# Side-chain replacements in a minibinder against a methyltransferase DNA binding domain

The target is the methylated-DNA-[protein]-cysteine S-methyltransferase DNA binding domain-containing protein from the Microgenomates group.

Target sequence: MPHLKNPGLFEKVYKIVRTIPKGKVATYGQIAEILGTRDARKVGFALHANRDPNIPCHRVVSKEGQVAVNYAFGGGWKEQKRRLVKEGIGFKDLPRGKAGEMHVDLEKHLWTPEI

Starting binder: MNMTKEERKAFIKRALKAMKRLQELMQNGEDGPEADELLRLLEAMGDIWWEMPDDLDPEVEREFRDFFGL

The two are predicted to dock like this:
């Protein structure tokens, strides 16, 4: 198949995303840096095209830890959050505020891949 | 071969439009030949985009941030 010889953008992104451990999240920018690009839009583009449930795209969040409003697997950001919570991911506990309900506690859960 | 800055901007806008259409089809349960065709198109567009210079047009950047949650 053609992509096996010269992996395209999507395969490059998915290969990295597969390495994010359960219980951790990565940011779009971290994945872009690993790819050698400053353009996180390329990462977001690949992730939103994913139809393979074995690729853990739910583990990718914004720089501030926010889950995706247009998460592709149905139910939007709530579905992404549901999958993360099932893996033990904590969200910010902000009494009286609503902002924390969409934001992963990055202090506890941000992936720190080996350099 | 080499695209101009305006051609790259237009290309990226078309890529976002195609992605929005795919998301619309999937959200409506229309997972069929049109969705399959769009996925193949999006993969090809991604391969072209990877070879492009990092062009951070502010309006396109904002549109992508809003859609992808970047």
């Amino acid at each position: 198949m053609p992509h096996l010889k010269n992996p395209g953008l999507f395969e490059k992104v998915y290969k990295i995303v597969r390495t994010i451990p359960k219980g951790k999240v990565a940011t779009y920018g971290q994945i872009a840096e690993i790819l050698g690009t400053r353009d996180a839009r390329k990462v977001g583009f690949a992730l939103h095209a994913n139809r393979d449930p074995n690729i853990p795209c739910h583990r990718v969040v914004s720089k501030e830890g926010q889950v995706a409003v247009n998460y592709a697997f149905g139910g939007g950001w709530k579905e992404q959050k549901r999958r993360l919570v099932k893996e033990g991911i904590g969200f910010k506990d902000l009494p009286r505020g609503k902002a924390g309900e969409m934001h992963v506690d990055l202090e506890k859960h941000l992936w720190t891949p080996e350099i | 071969m080499n695209m101009t800055k305006e051609e790259r901007k237009a290309f990226i806008k078309r890529a976002l439009k195609a992605m929005k259409r795919l998301q619309e089809l999937m959200q409506n349960g229309e997972d069929g030949p049109e969705a399959d065709e769009l996925l193949r198109l999006l993969e090809a567009m991604g391969d072209i985009w990877w070879e492009m210079p990092d062009d951070l047009d502010p309006e396109v950047e904002r549109e992508f941030r809003d859609f992808f949650g970047l």

Structures and outcomes here are computed predictions, with no laboratory measurement behind them.

## L39H

How should L39H affect binding? It likely improves on the template, meaning the best design so far. In the binder's second helix, Leu39 rests against target Ala49. Histidine keeps that contact and also reaches target Arg51, which may suit a polar ring better than leucine. L39H joins the template.

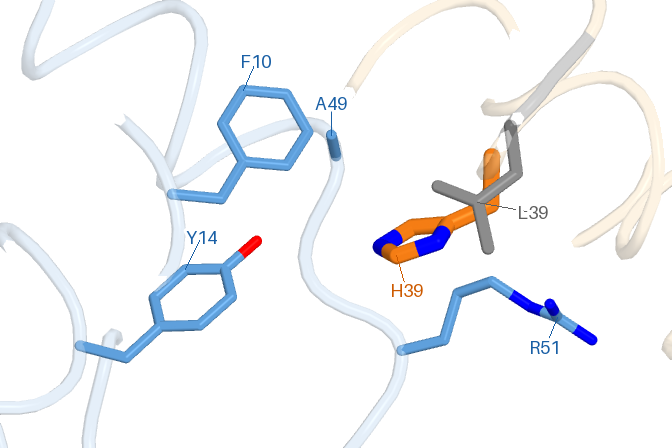
L39H near target Phe10, Ala49 and Arg51, with the old side chain gray, the new one orange and target residues blue. Each close-up shows one of several predicted models, with close polar atoms joined by dashes; only those that persist from model to model count as bonds in the text.

## M19Y

Is binding lost with M19Y? Yes, predicted binding declines. Met19, in the binder's first helix, lies against target Phe45, His48 and Ala49. Tyrosine gives up Phe45, perhaps because a rigid ring cannot follow the surface as methionine does.

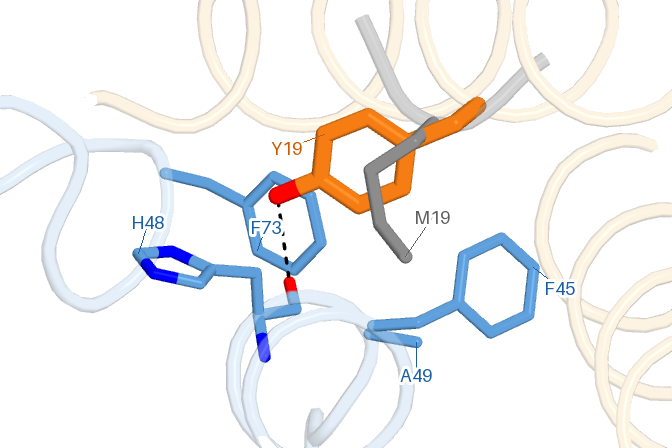
M19Y beside target Phe45, His48 and Ala49.

## A35E+F64M

Does A35E+F64M improve binding, or is it a liability? It is a major predicted liability. Binder Ala35 grazes target Arg51, while binder Phe64, in the third helix, meets target Arg41 and Phe45. This candidate cannot be placed reliably, so neither replacement can be singled out.

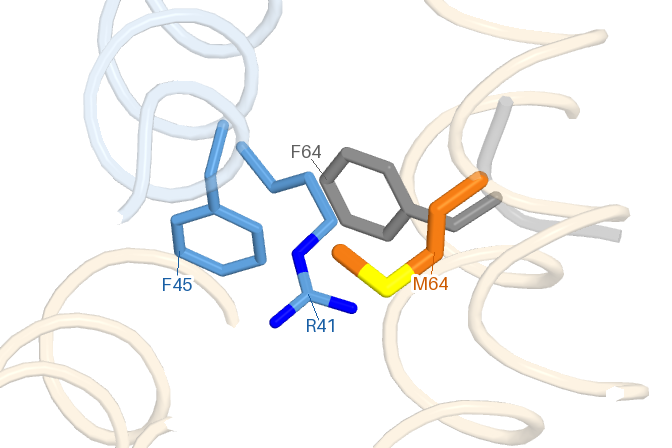
F64M with target Arg41 and Phe45.

## L22Q+D36E

How does L22Q+D36E rate for binding? Neutral, most likely. Binder position 22 trades packing against target Ala49 for a hydrogen bond to its backbone, while binder position 36 loses its salt bridge to target Arg51. These changes may offset each other, and neither is kept.

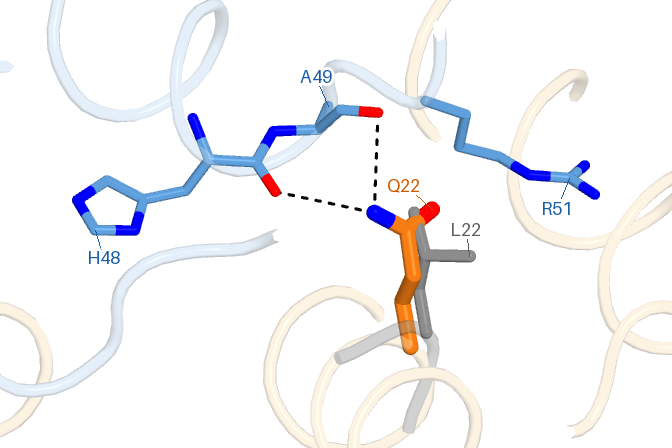
L22Q near target His48, Ala49 and Arg51.

## D31Y

Is the D31Y candidate a stronger or weaker binder than the template? Neither, it is predicted to be about on par. The binder's loop loses a salt bridge to target Arg51, which tyrosine only brushes. That bridge seems dispensable, though the template retains Asp31.

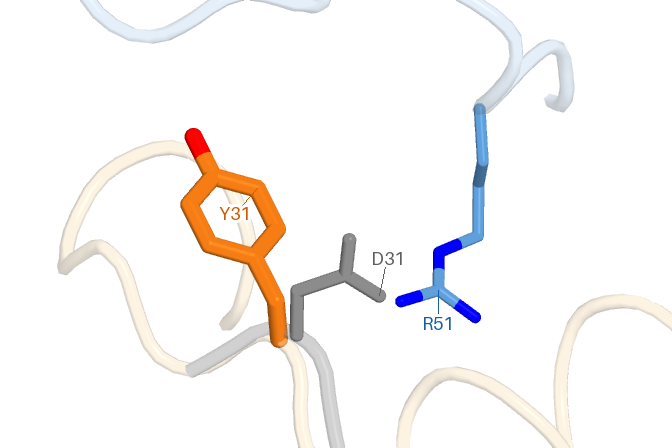
D31Y beside target Arg51.

## L56M

What is expected of binding with L56M? It is likely comparable to the template's. Leucine and methionine, similar in size and both hydrophobic, each lean on target Arg41 from a binder loop. The template is unchanged.

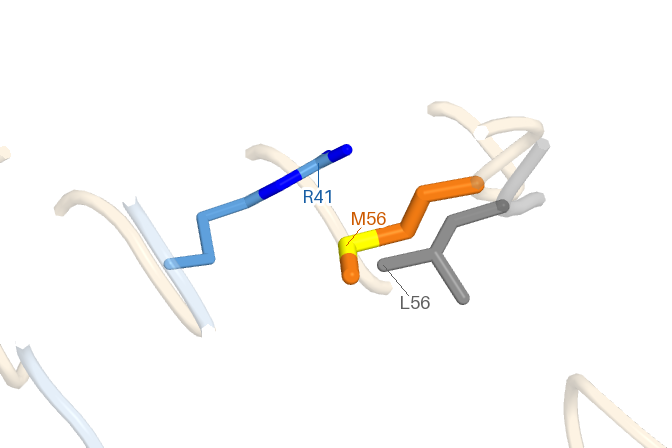
L56M with target Arg41.

## G46Q+W49Q

Does G46Q+W49Q cost binding? Yes, predicted binding falls sharply. In the binder's second helix, Trp49 spans target Arg41, Lys42 and Phe45, whereas Gln49 finds no lasting partner. Binder Gln46 adds a hydrogen bond to the backbone of target Phe10, but the binder shifts position. Losing the broad ring or crowding the space glycine leaves could each be responsible.

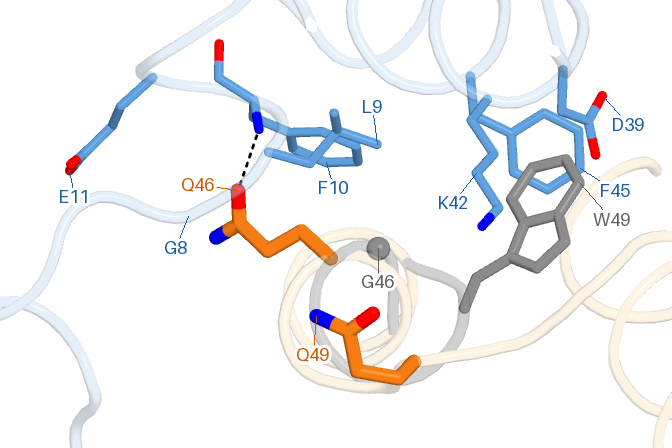
G46Q+W49Q among target Leu9, Phe10, Lys42 and Phe45.

## D47M

Is D47M a help to binding or a liability? It is modelled as a severe liability. Asp47, in the binder's second helix, hydrogen-bonds to the backbone of target Leu9. Methionine only skims target Asn6 and Leu9, apparently offering nothing to replace that bond.

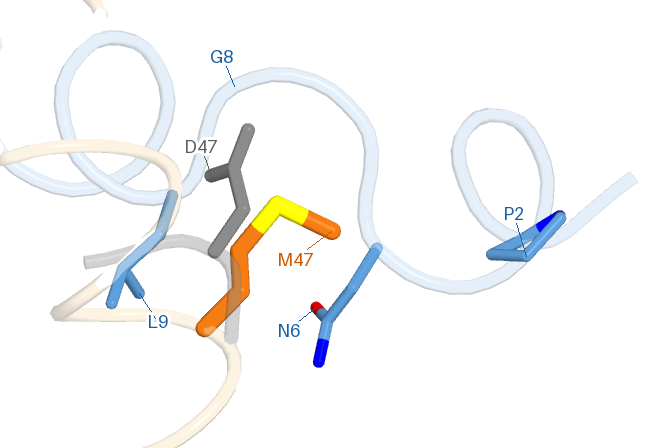
D47M near target Asn6, Gly8 and Leu9.

## L70E

How would you rate L70E for binding? Most likely neutral, and it is not adopted. The binder's terminal Leu70 sits against target Tyr28 and Arg41, while glutamate makes only glancing contact with target Tyr28 and Ser62. Packing at this chain end appears to matter little.

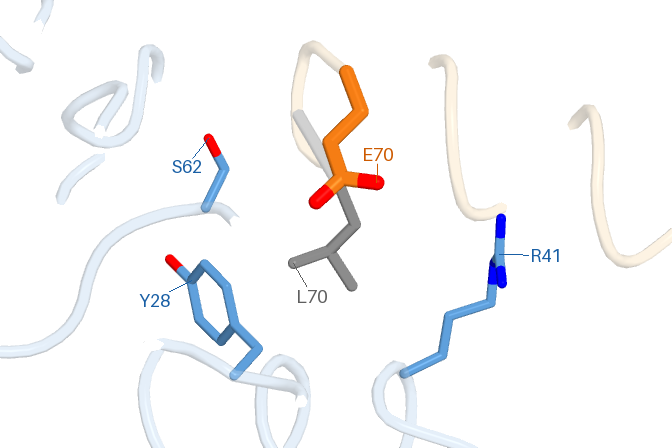
L70E near target Tyr28, Arg41 and Ser62, with the old binder overlaid on the new pose.

## M19W

Does M19W bind more strongly or more weakly than the template? Far more weakly, by prediction. Binder Trp19 touches target His48 and Ala49 and even hydrogen-bonds to the His48 backbone, but like tyrosine it loses target Phe45. The larger ring probably fits methionine's space still less well.

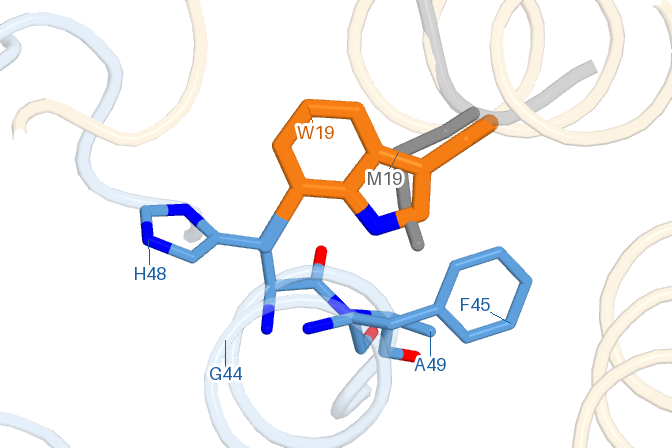
M19W beside target Phe45, His48 and Ala49.

## Q23H+L56M

What should Q23H+L56M do to binding? It likely improves it, and both replacements enter the template. In the binder's first helix, Gln23 only grazes target His48, Asn70 and Ala72, whereas histidine settles against Asn70. Binder Met56 keeps the contact with target Arg41. Since L56M alone is neutral, the histidine ring is the likelier source of the gain.

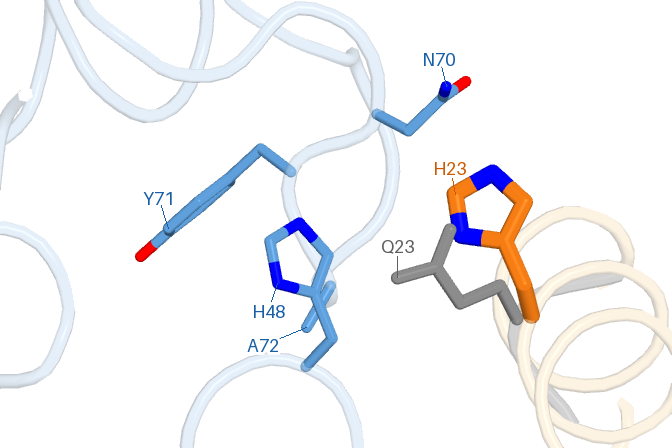
Q23H with target His48, Asn70 and Ala72.

## A15V+W50L

Is binding lost with A15V+W50L? Yes, it is expected to decline. Binder position 15 touches target Phe45 either way. Binder Trp50 covers target Leu9, Leu35, Thr37 and Lys42, while leucine meets target Gly8, Leu9 and Lys12. Its shorter reach is a plausible cause, although valine's added bulk cannot be excluded.

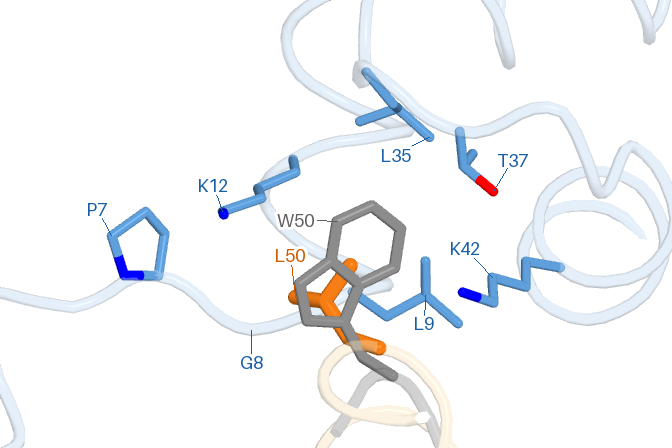
W50L among target Leu9, Lys12, Leu35, Thr37 and Lys42.

## D47L

Does D47L improve binding or hinder it? It is predicted to hinder it greatly. Leucine's side chain cannot make binder Asp47's hydrogen bond to the target Leu9 backbone. That may explain the result, but no dependable pose emerges to confirm it.

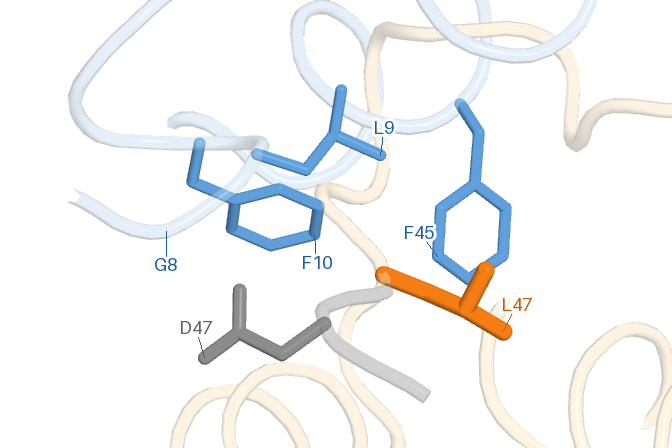
D47L overlaid on the earlier design's pose, near target Gly8, Leu9 and Phe10.

## D47K

How does D47K rate as a change to binding? Harmful, most likely. Binder Lys47 lies against target Gly8 but lacks the bond to target Leu9. Aspartate presumably accepts a hydrogen bond from the backbone NH, which lysine's charged amine cannot do.

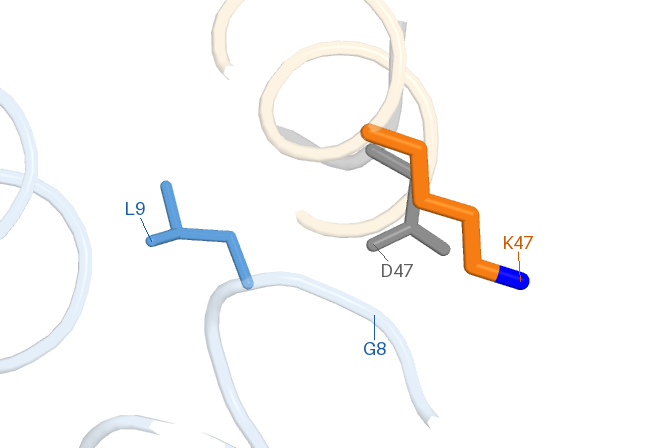
D47K beside target Gly8 and Leu9.

## D47G

Is the D47G candidate stronger or weaker than the template? Weaker, as computed. Binder Gly47 hardly reaches target Leu9 and has no side chain to bond with it. Because glycine adds no bulk, crowding alone is unlikely to explain the losses at this position.

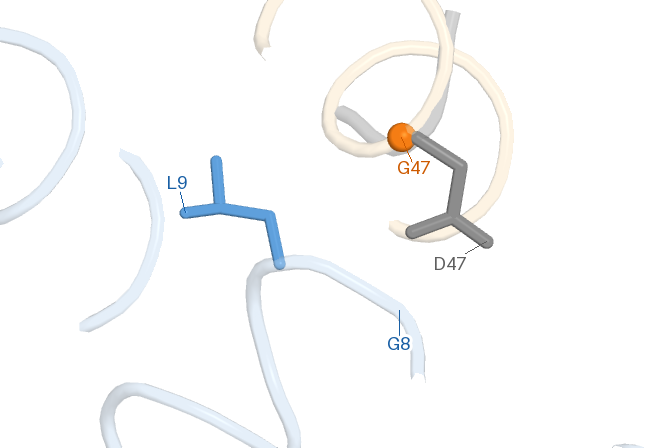
D47G with target Gly8 and Leu9.

## M19Q+D31G

What is the outlook for binding with M19Q+D31G? It is likely impaired. Binder Gln19 keeps target Phe45 and His48 and bonds to the Phe45 backbone, but loses target Ala49. Binder Gly31 exchanges the salt bridge with target Arg51 for a backbone hydrogen bond. The tolerance of D31Y points toward position 19, though glycine could also loosen the loop.

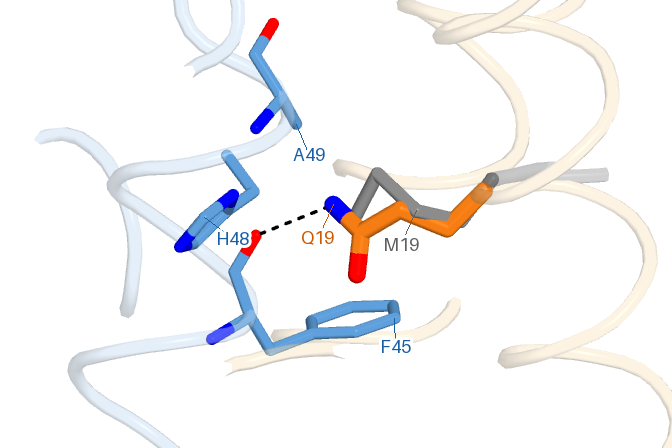
M19Q near target Phe45, His48 and Ala49.

## I12L

Does I12L cost binding? No, predicted binding rises, and the template takes it up. Neither isoleucine nor leucine at this site in the binder's first helix touches the target consistently, so the contacts do not explain the gain.

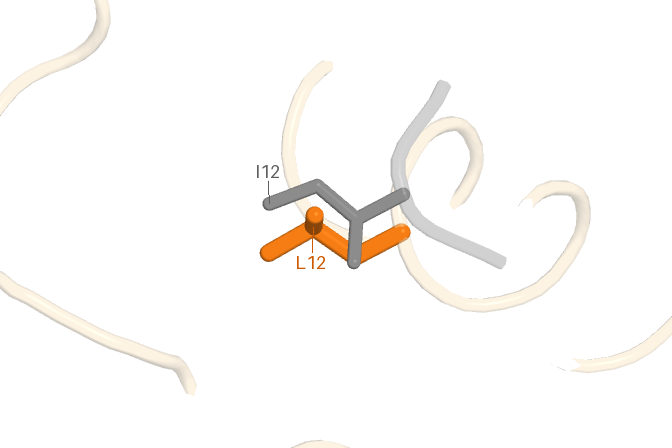
I12L, with no target residue near enough to draw.

## Q27S

Does Q27S aid binding, or is it a liability? It is a predicted liability. From the binder's first helix, Gln27 hydrogen-bonds to the backbone of target loop residues Tyr71 and Phe73. Serine holds no stable contact, probably because it is too short.

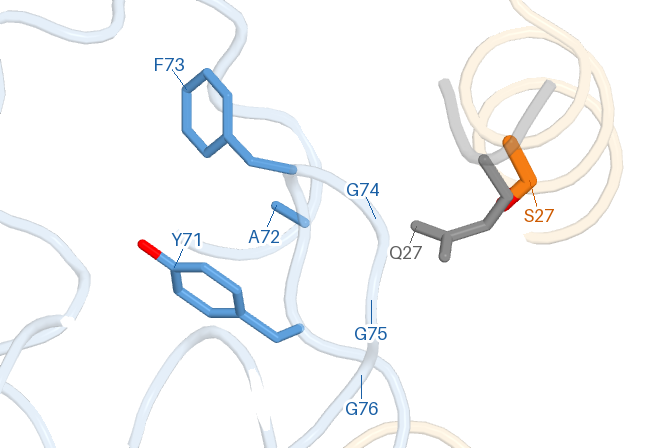
Q27S beside target Tyr71, Ala72 and Phe73.

## What this target wants from a binder

The best design carries I12L+Q23H+L39H+L56M and is predicted to bind far better than the start.

Its sequence: MNMTKEERKAFLKRALKAMKRLHELMQNGEDGPEADELHRLLEAMGDIWWEMPDDMDPEVEREFRDFFGL

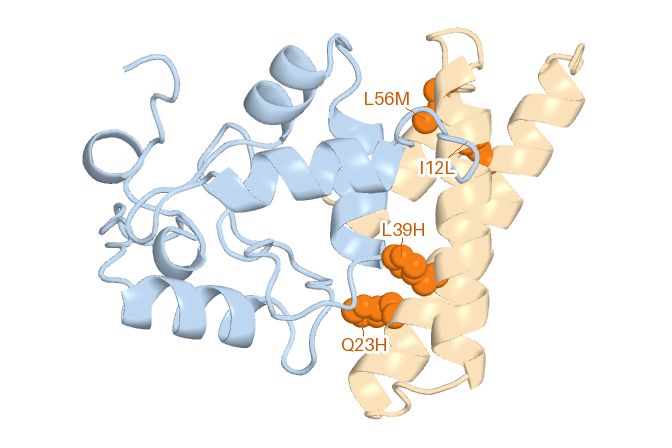
The final complex, with the target pale blue, the binder pale orange and the replaced side chains as orange spheres.

The predictions favor hydrophobic cover over target Phe10, Phe45 and Ala49, supplied by binder Ala15, Met19, Leu42, Trp49 and Phe68. Binder position 19 does better with flexible methionine than with tyrosine or tryptophan. Binder Gly46, Trp49, Trp50 and Phe64 are prudent to keep, although each is tested only in a paired replacement.

They also favor polar side chains that reach the target's backbone: binder Asp47 for target Leu9, and binder Gln27 for target Tyr71 and Phe73. They argue against shortening Gln27 or replacing Asp47, especially with a hydrophobic residue.

Histidines at binder positions 23 and 39 appear to suit target Asn70 and Arg51, respectively, and leucine is preferred at binder position 12 without direct contact. Binder loop positions 31, 56 and 70 look more forgiving.